# Design review: a minibinder against a bacterial MarR regulator

The target was a bacterial transcriptional regulator of the MarR family.

Target sequence: MNQNIIPTECPYYLISRVSLTVAAALKTDLTAADLEHVKPAYLGVLMALWLEEGLKTNELGRRSGLEPSTMTGLLDRMERDGFLIRRADPEDRRAQLIELTDLGRGIRREVTEVVTKTIARMFAGIPETDLAHLKETLRAVLANQPAKGES

Starting binder, 94 residues: MSEESRRQAELAREARDARIRVFRKAKVDPAEAERKVRSFERKAERARKSGDREMFFDFMAASLGALEQLGKQRGLDVSDELRSARRRLRRLRR

Modelled complex:
């Protein structure tokens, strides 16, 4: 009890609450745009694939900001929901390349518009210098526990 | 109606015809499955009327992709049912 973390004073719990709050706003705004089948959890992968298809799973994870353990289940759900497919890499039979379906490609512009507006609203009123500092601070936290295989 | 808008309307009609064939093949309850596909079709029609060419083609592609996914969820390959509309989409988008 004497070592209890007070949620409003701990950066970890604040980060967690902000993440959940922004995801809920994204879900609400996507639903309002008749895009409720696009789950907020899919957005990082979709954004990365809209920039470059044919990525291997580990590279897609890096570009999406997601951990490898999260990627397997997420890709299963996204493929089941029809946004992407996995194909064998002809040059490396142990790897899979991730490609968008027609559905995944066809929603790019509207999903991007919704997400951009939602993020702008959720971060409204914060100076760019403060956002830059926030990103630097969060990256420093991530560096304290580096991913496997990176120095 | 412009000539491009008329050609887009023809693609939209062909896609709706493909939807009907897919729903028959998949024996789908139209109330639920139709909502997602029809939503993309409505968005495409709004884009056509507003002259947003790229958004029209994006939503047409999304509607055909949703039909393909509906087939896959039921263990069906509906590629034949979608082929004509997909070919026309590619030609008009060029």
């Amino acid at each position: 009890m004497n070592q209890n973390i007070i949620p409003t004073e701990c950066p970890y719990y604040l980060i967690s609450r902000v993440s959940l709050t922004v995801a809920a706003a994204l879900k609400t705004d996507l639903t309002a745009a008749d895009l409720e089948h696009v789950k907020p959890a899919y957005l990082g992968v979709l954004m990365a694939l809209w920039l470059e298809e044919g990525l291997k799973t580990n590279e897609l994870g890096r570009r999406s900001g997601l951990e490898p353990s999260t990627m397997t289940g997420l890709l299963d759900r996204m493929e089941r929901d029809g946004f992407l497919i996995r194909r064998a890499d002809p040059e490396d039979r142990r790897a899979q390349l991730i490609e968008l379906t027609d559905l995944g490609r066809g929603i790019r512009r509207e999903v991007t518009e919704v997400v951009t507006k939602t993020i702008a609203r959720m971060f409204a009123g914060i100076p760019e210098t403060d956002l830059a500092h926030l990103k630097e601070t969060l990256r420093a936290v991530l560096a304290n526990q580096p991913a496997k295989g990176e120095s | 109606m412009s000539e491009e808008s008329r050609r887009q309307a023809e693609l939209a009609r062909e896609a709706r015809d493909a939807r009907i064939r897919v729903f028959r093949k998949a024996k789908v309850d139209p109330a639920e499955a139709e909502r997602k596909v029809r939503s993309f079709e409505r968005k495409a029609e709004r884009a056509r009327k507003s002259g947003d060419r790229e958004m029209f083609f994006d939503f047409m592609a999304a509607s055909l992709g949703a039909l393909e996914q509906l087939g896959k969820q039921r263990g069906l390959d509906v590629s034949d049912e979608l082929r004509s509309a997909r070919r026309r989409l590619r030609r008009l988008r060029r």

The site comprised target residues Ala33 to His37, Arg80 to Gly82, and a helix running onward from Asp102. Binder helix 3 lay along that helix and reached the Arg80 patch, while binder helix 2 spanned from the helix to target His37. Salt bridges joined binder Lys43, Asp52 and Arg86 to target Glu110, Arg109 and Asp102, respectively.

All structures and binding outcomes here are predictions, with no measurements behind them. Each trial mutated the best design so far, called the reference, and was compared with it.

## Helix 3 and the target's Leu103 and Arg80 patches

In trial 1, M55W with G65R appeared to leave predicted binding about the same, and the reference was kept. Binder Met55 had rested against target Arg109, and binder Gly65 had grazed Asp102 and Leu103. The variant docked differently, with its Trp55 brushing target Thr28 and its Arg65 pairing with target Asp29 beside the like-charged Arg121. The tie therefore said little about fit at the original site.

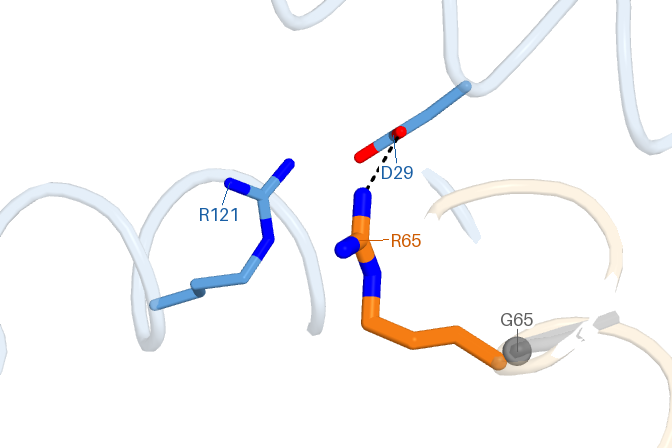
G65R near target Asp29 and Arg121, with the old binder laid onto the new pose and the old side chain gray, the new one orange and target residues blue. Throughout, dashed lines are the polar contacts of just the one model drawn; the text goes by what most predictions agree on, which may be fewer bonds.

In the G65E and Q73E variant of trial 2, predicted recognition of the target was poorer than in the reference. Binder Gln73 had lightly touched target Arg80, but the variant could not be placed reliably. A carboxylate at position 65 may have been repelled by target Asp102, though neither mutation was tested alone.

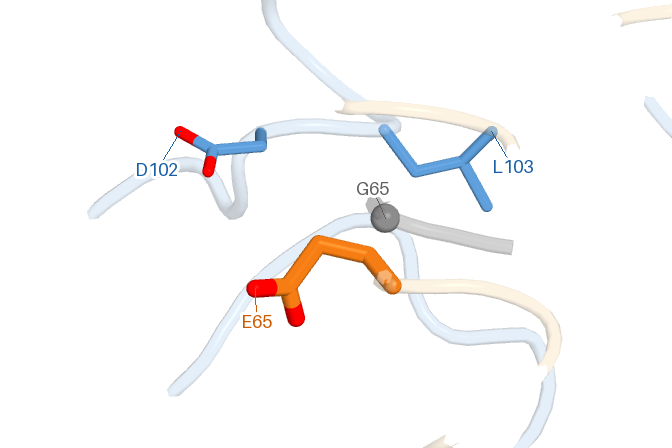
G65E beside target Asp102 and Leu103.

Applied to the reference in trial 3, G65K and Q69Y disfavored modelled binding. Binder Gln69 had hydrogen-bonded to the backbone of target Arg80 and lain against Asp81 and Gly82. No dependable pose emerged, perhaps because tyrosine could not reproduce that bond or lysine crowded the space left by glycine.

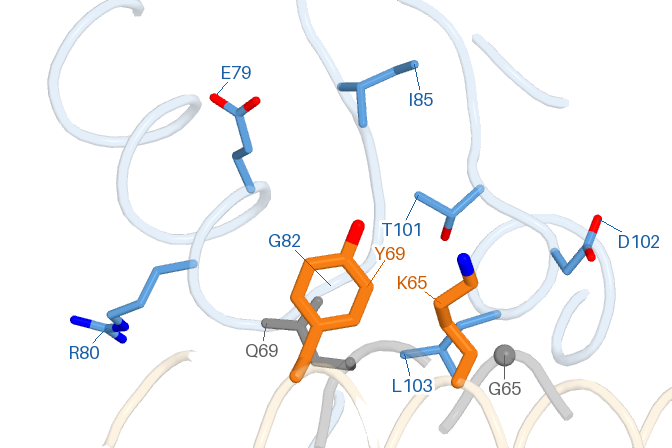
Q69Y and G65K among target residues including Arg80, Gly82, Asp102 and Leu103.

## Around target Gly106 and Arg109

The K36H and M55T mutations of trial 4 roughly spared predicted affinity and were not carried forward. Binder His36 lay against target His37 as the lysine had. The shorter Thr55 only skimmed target Arg109, which gained a salt bridge to binder Asp58, possibly offsetting the lost packing.

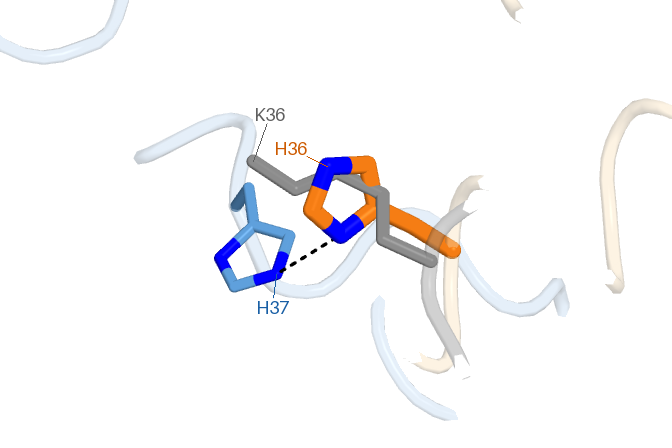
K36H beside target His37.

With R35Q and D58T in trial 5, computed binding weakened. Binder Arg35 had made no consistent contact, whereas Asp58 had sat against target Gly106. The variant's placement was uncertain, but losing an acid near target Arg109 was one plausible cost.

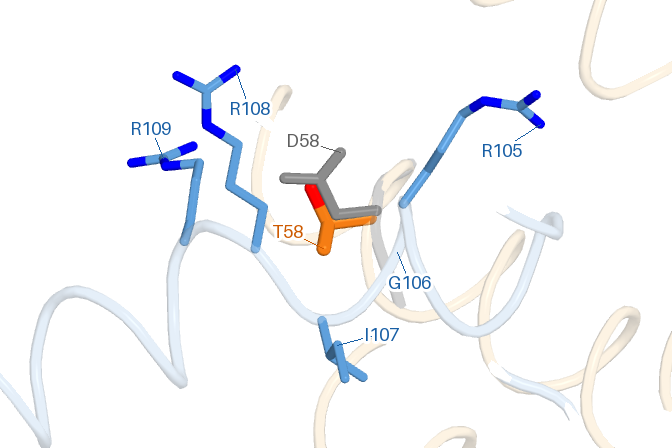
D58T near target Arg105 to Arg109, with the variant laid onto the earlier pose.

As a variant of the reference, D58A with G65S in trial 6 was predicted to be a weaker binder. It removed the acid facing target Gly106 and added a hydroxyl near target Asp102 and Leu103. Without a trustworthy pose, either change could have been responsible.

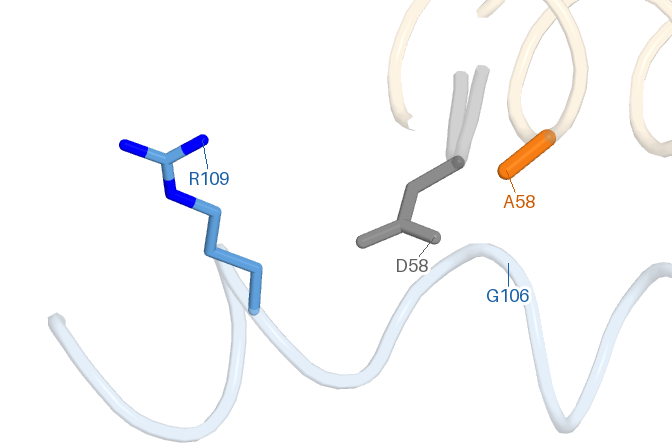
D58A beside target Gly106 and Arg109.

In trial 7, E54R with D58N appeared to impair modelled binding. Binder Glu54 had grazed target Arg109, so an arginine there risked repulsion, while asparagine kept the shape of Asp58 without its charge. No clear pose resulted. Three setbacks with neutral residues at position 58 suggested that its charge mattered, although each involved a second mutation.

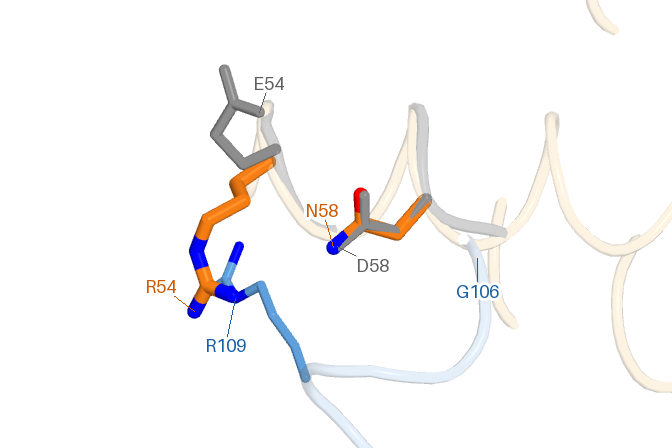
D58N and E54R near target Gly106 and Arg109, with the variant laid onto the earlier pose.

In the M55H and A62S variant of trial 8, predicted recognition was greatly improved, and it became the reference. Binder His55 and Ser62 met target Arg109 and Gly106, respectively, as their predecessors had, but the pose shifted. Binder Lys36 gained a salt bridge to target Glu36, binder Phe40 left target Leu103 and Ile107, and binder Glu68 moved away from the like-charged target Asp102. Better charge pairing may have outweighed the lost packing, but neither mutation could be credited alone.

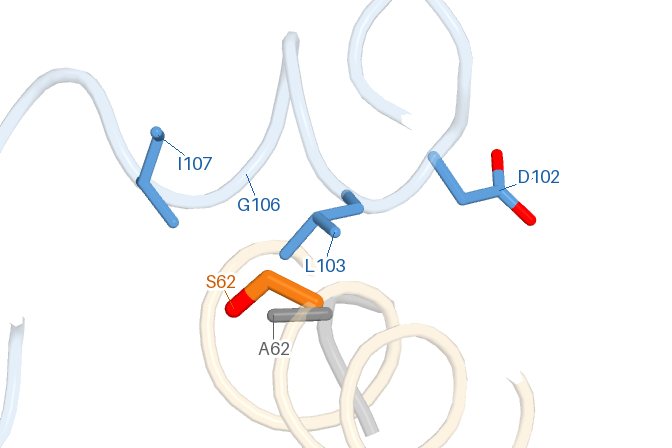
A62S among target Asp102, Leu103, Gly106 and Ile107.

## The target's His37 loop and neighboring Leu103

Applied to this reference in trial 9, R46K and A66L strongly disfavored predicted binding. Binder Arg46 had only brushed target Glu113, and binder Ala66 had just reached His37 and Leu103. The variant had no reliable pose, and those faint contacts did not explain so large a loss.

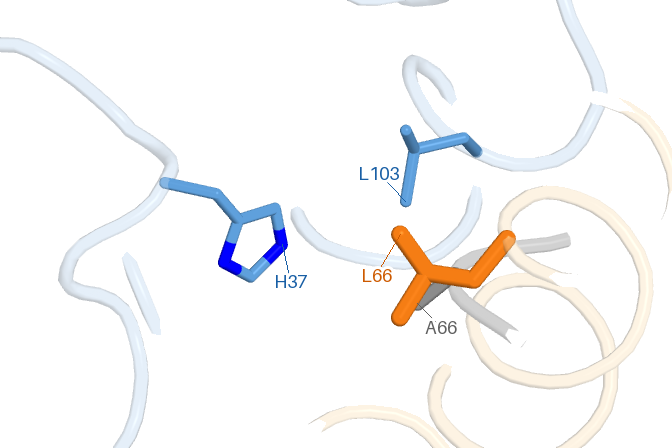
A66L beside target His37 and Leu103.

The K36R and F59Y mutations of trial 10 severely compromised predicted affinity. Binder Lys36 had formed salt bridges with target Asp34 and Glu36, and binder Phe59 had leaned on Glu110. Both substitutions were conservative, yet docking became uncertain. The broader guanidinium group or the added hydroxyl may have fitted poorly.

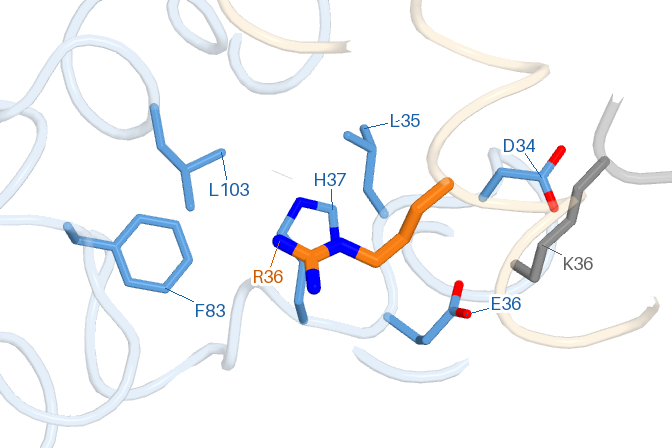
K36R near target Asp34, Glu36 and His37, with the variant laid onto the earlier pose.

With D58E and G65A in trial 11, modelled binding improved, and both entered the reference. Binder Glu58 kept the negative charge but only skimmed target Arg105 and Gly106. Binder Gly65 had lacked a steady contact in the shifted pose, whereas Ala65 set its methyl group against target Leu103, whose backbone gained a hydrogen bond with binder Ser62. The added nonpolar contact, and alanine's greater preference for helices, may have contributed.

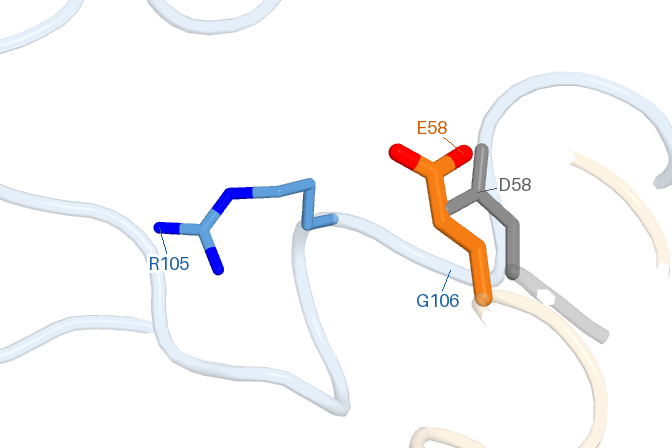
D58E beside target Arg105 and Gly106.

## Helix 2 and the target's acidic side chains

As a variant of the reference, R46F with Q73K in trial 12 was computed to be a weaker binder. Binder Arg46 had by now formed a salt bridge with target Glu113, and phenylalanine made no lasting contact in its place. Binder Lys73 paired with target Asp81, which glutamine had only grazed, but also approached target Lys39. The lost bridge and the nearby like charge probably outweighed the new pairing.

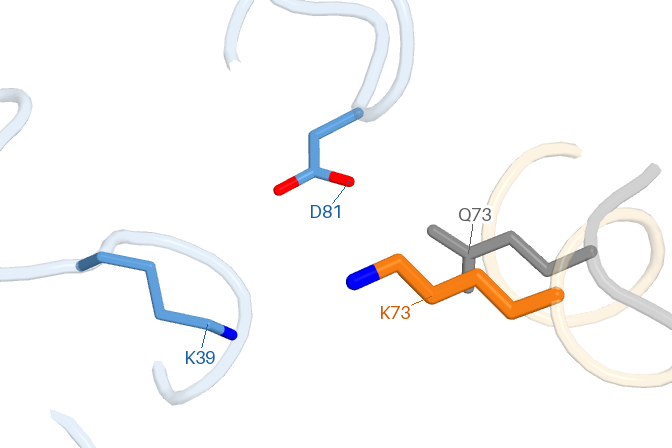
Q73K near target Lys39 and Asp81.

In trial 13, R35T with R46K appeared to impair predicted binding severely. The binder's Arg35 and Arg46 had paired with target Asp34 and Glu113, respectively, and no convincing pose survived their replacement. R46K had now featured in two large losses, hinting that arginine's reach or hydrogen-bonding geometry mattered beyond its charge.

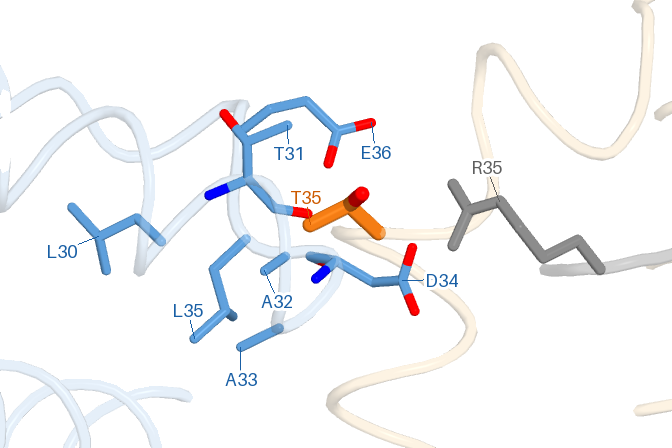
R35T near target Leu30 to Glu36, with the variant laid onto the earlier pose.

## Helix 3 between target Glu110 and Asp81

In the E58D and Q69H variant of trial 14, predicted recognition was far poorer than in the reference. The variant could not be docked with confidence. Since aspartate had served at position 58 in earlier references, suspicion fell more on replacing binder Gln69, whose flexible amide had bonded to the backbone of target Arg80 while it rested on Asp81.

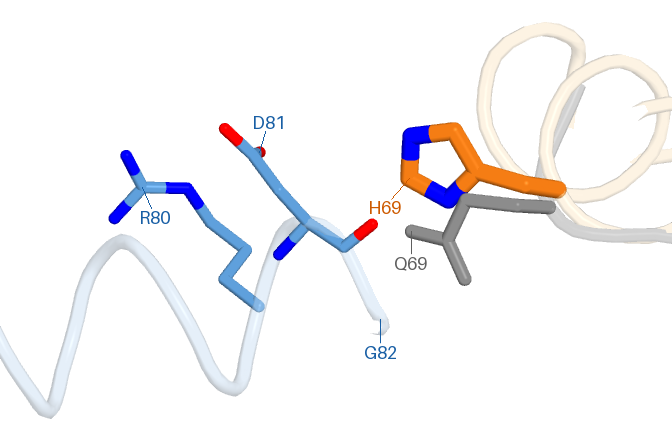
Q69H near target Arg80, Asp81 and Gly82, with the variant laid onto the earlier pose.

Applied to the reference in trial 15, S63Q and A66L favored modelled binding and were carried forward. Binder Leu66 nestled against target His37 and Leu103, where alanine had only grazed Leu103, and binder Gln63 gained a faint contact with Glu110. Binder Ser62 traded its hydrogen bond to target Leu103 for packing. Fuller nonpolar contact plausibly helped, which pointed to R46K as the liability in trial 9, although the reference had changed in between.

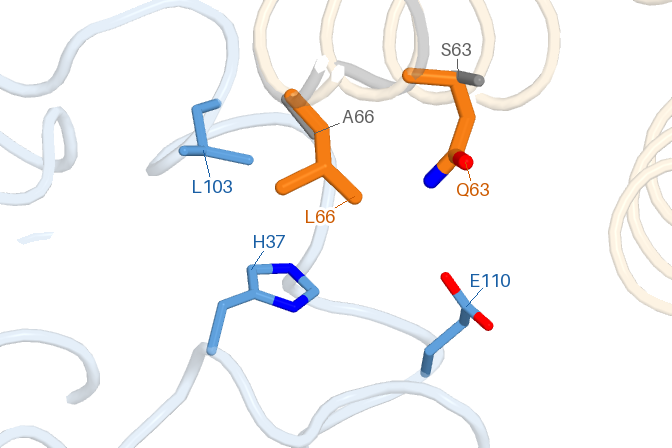
A66L and S63Q with target His37, Leu103 and Glu110.

The A65Y and Q69I mutations of trial 16 compromised predicted affinity. Binder Tyr65 spread beyond target Leu103 to Gly82, Thr101 and Asp102, while binder Ile69 met Gly82 but lost the Arg80 hydrogen bond and the Asp81 contact. The wider packing apparently did not repay that loss, or the ring itself was too bulky.

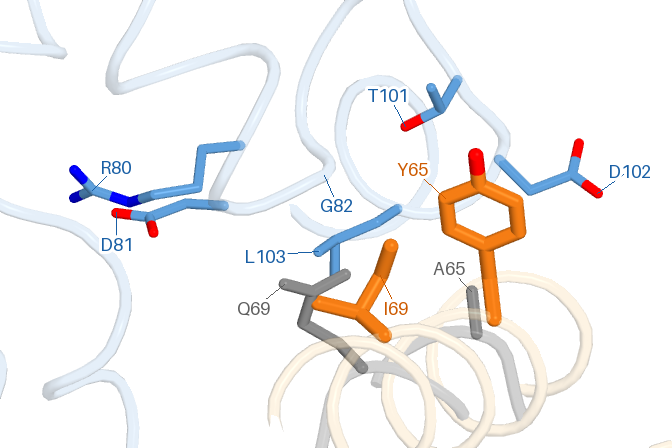
A65Y and Q69I with target Arg80 to Gly82 and Thr101 to Leu103.

## The whole interface

The best design came from trial 15. It carried M55H, D58E, A62S, S63Q, G65A and A66L, had a confidently modelled interface, and was predicted to bind far better than the starting design.

Final sequence: MSEESRRQAELAREARDARIRVFRKAKVDPAEAERKVRSFERKAERARKSGDREHFFEFMASQLALLEQLGKQRGLDVSDELRSARRRLRRLRR

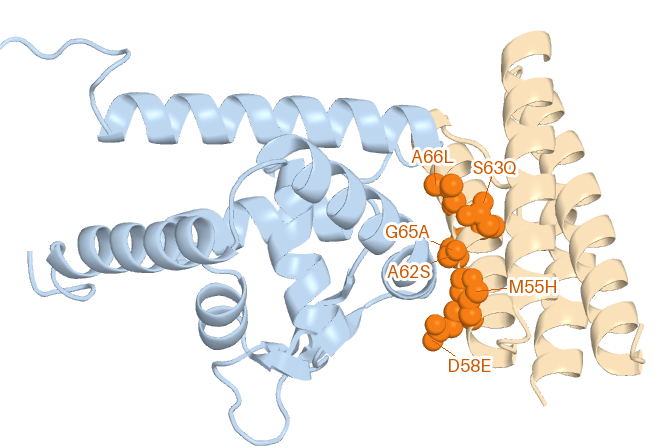
The final complex, with the target pale blue, the binder pale orange and side chains that differ from the start as orange spheres.

The predictions favored a basic face on binder helix 2, with Arg35, Lys36, Lys43 and Arg46 meeting target Asp34, Glu36, Glu110 and Glu113, respectively. Binder Ser39 added a hydrogen bond to target Asp34, and binder Asp52 and His55 held target Arg109. On helix 3, they favored an acid at 58, small residues at 61, 62 and 65 against the target helix, leucine at 66 against target His37 and Leu103, and glutamine at 69 to reach the backbone of target Arg80.

They disfavored variants that neutralized binder position 58 or replaced Arg35, Arg46 or Gln69, and charged or bulky residues at 65 never accompanied a gain. Because mutations always came in pairs, each preference remained an inference. Overall, the predictions favored compact packing around target Leu103 and Gly106, bordered by complementary charges and hydrogen bonds to the target backbone.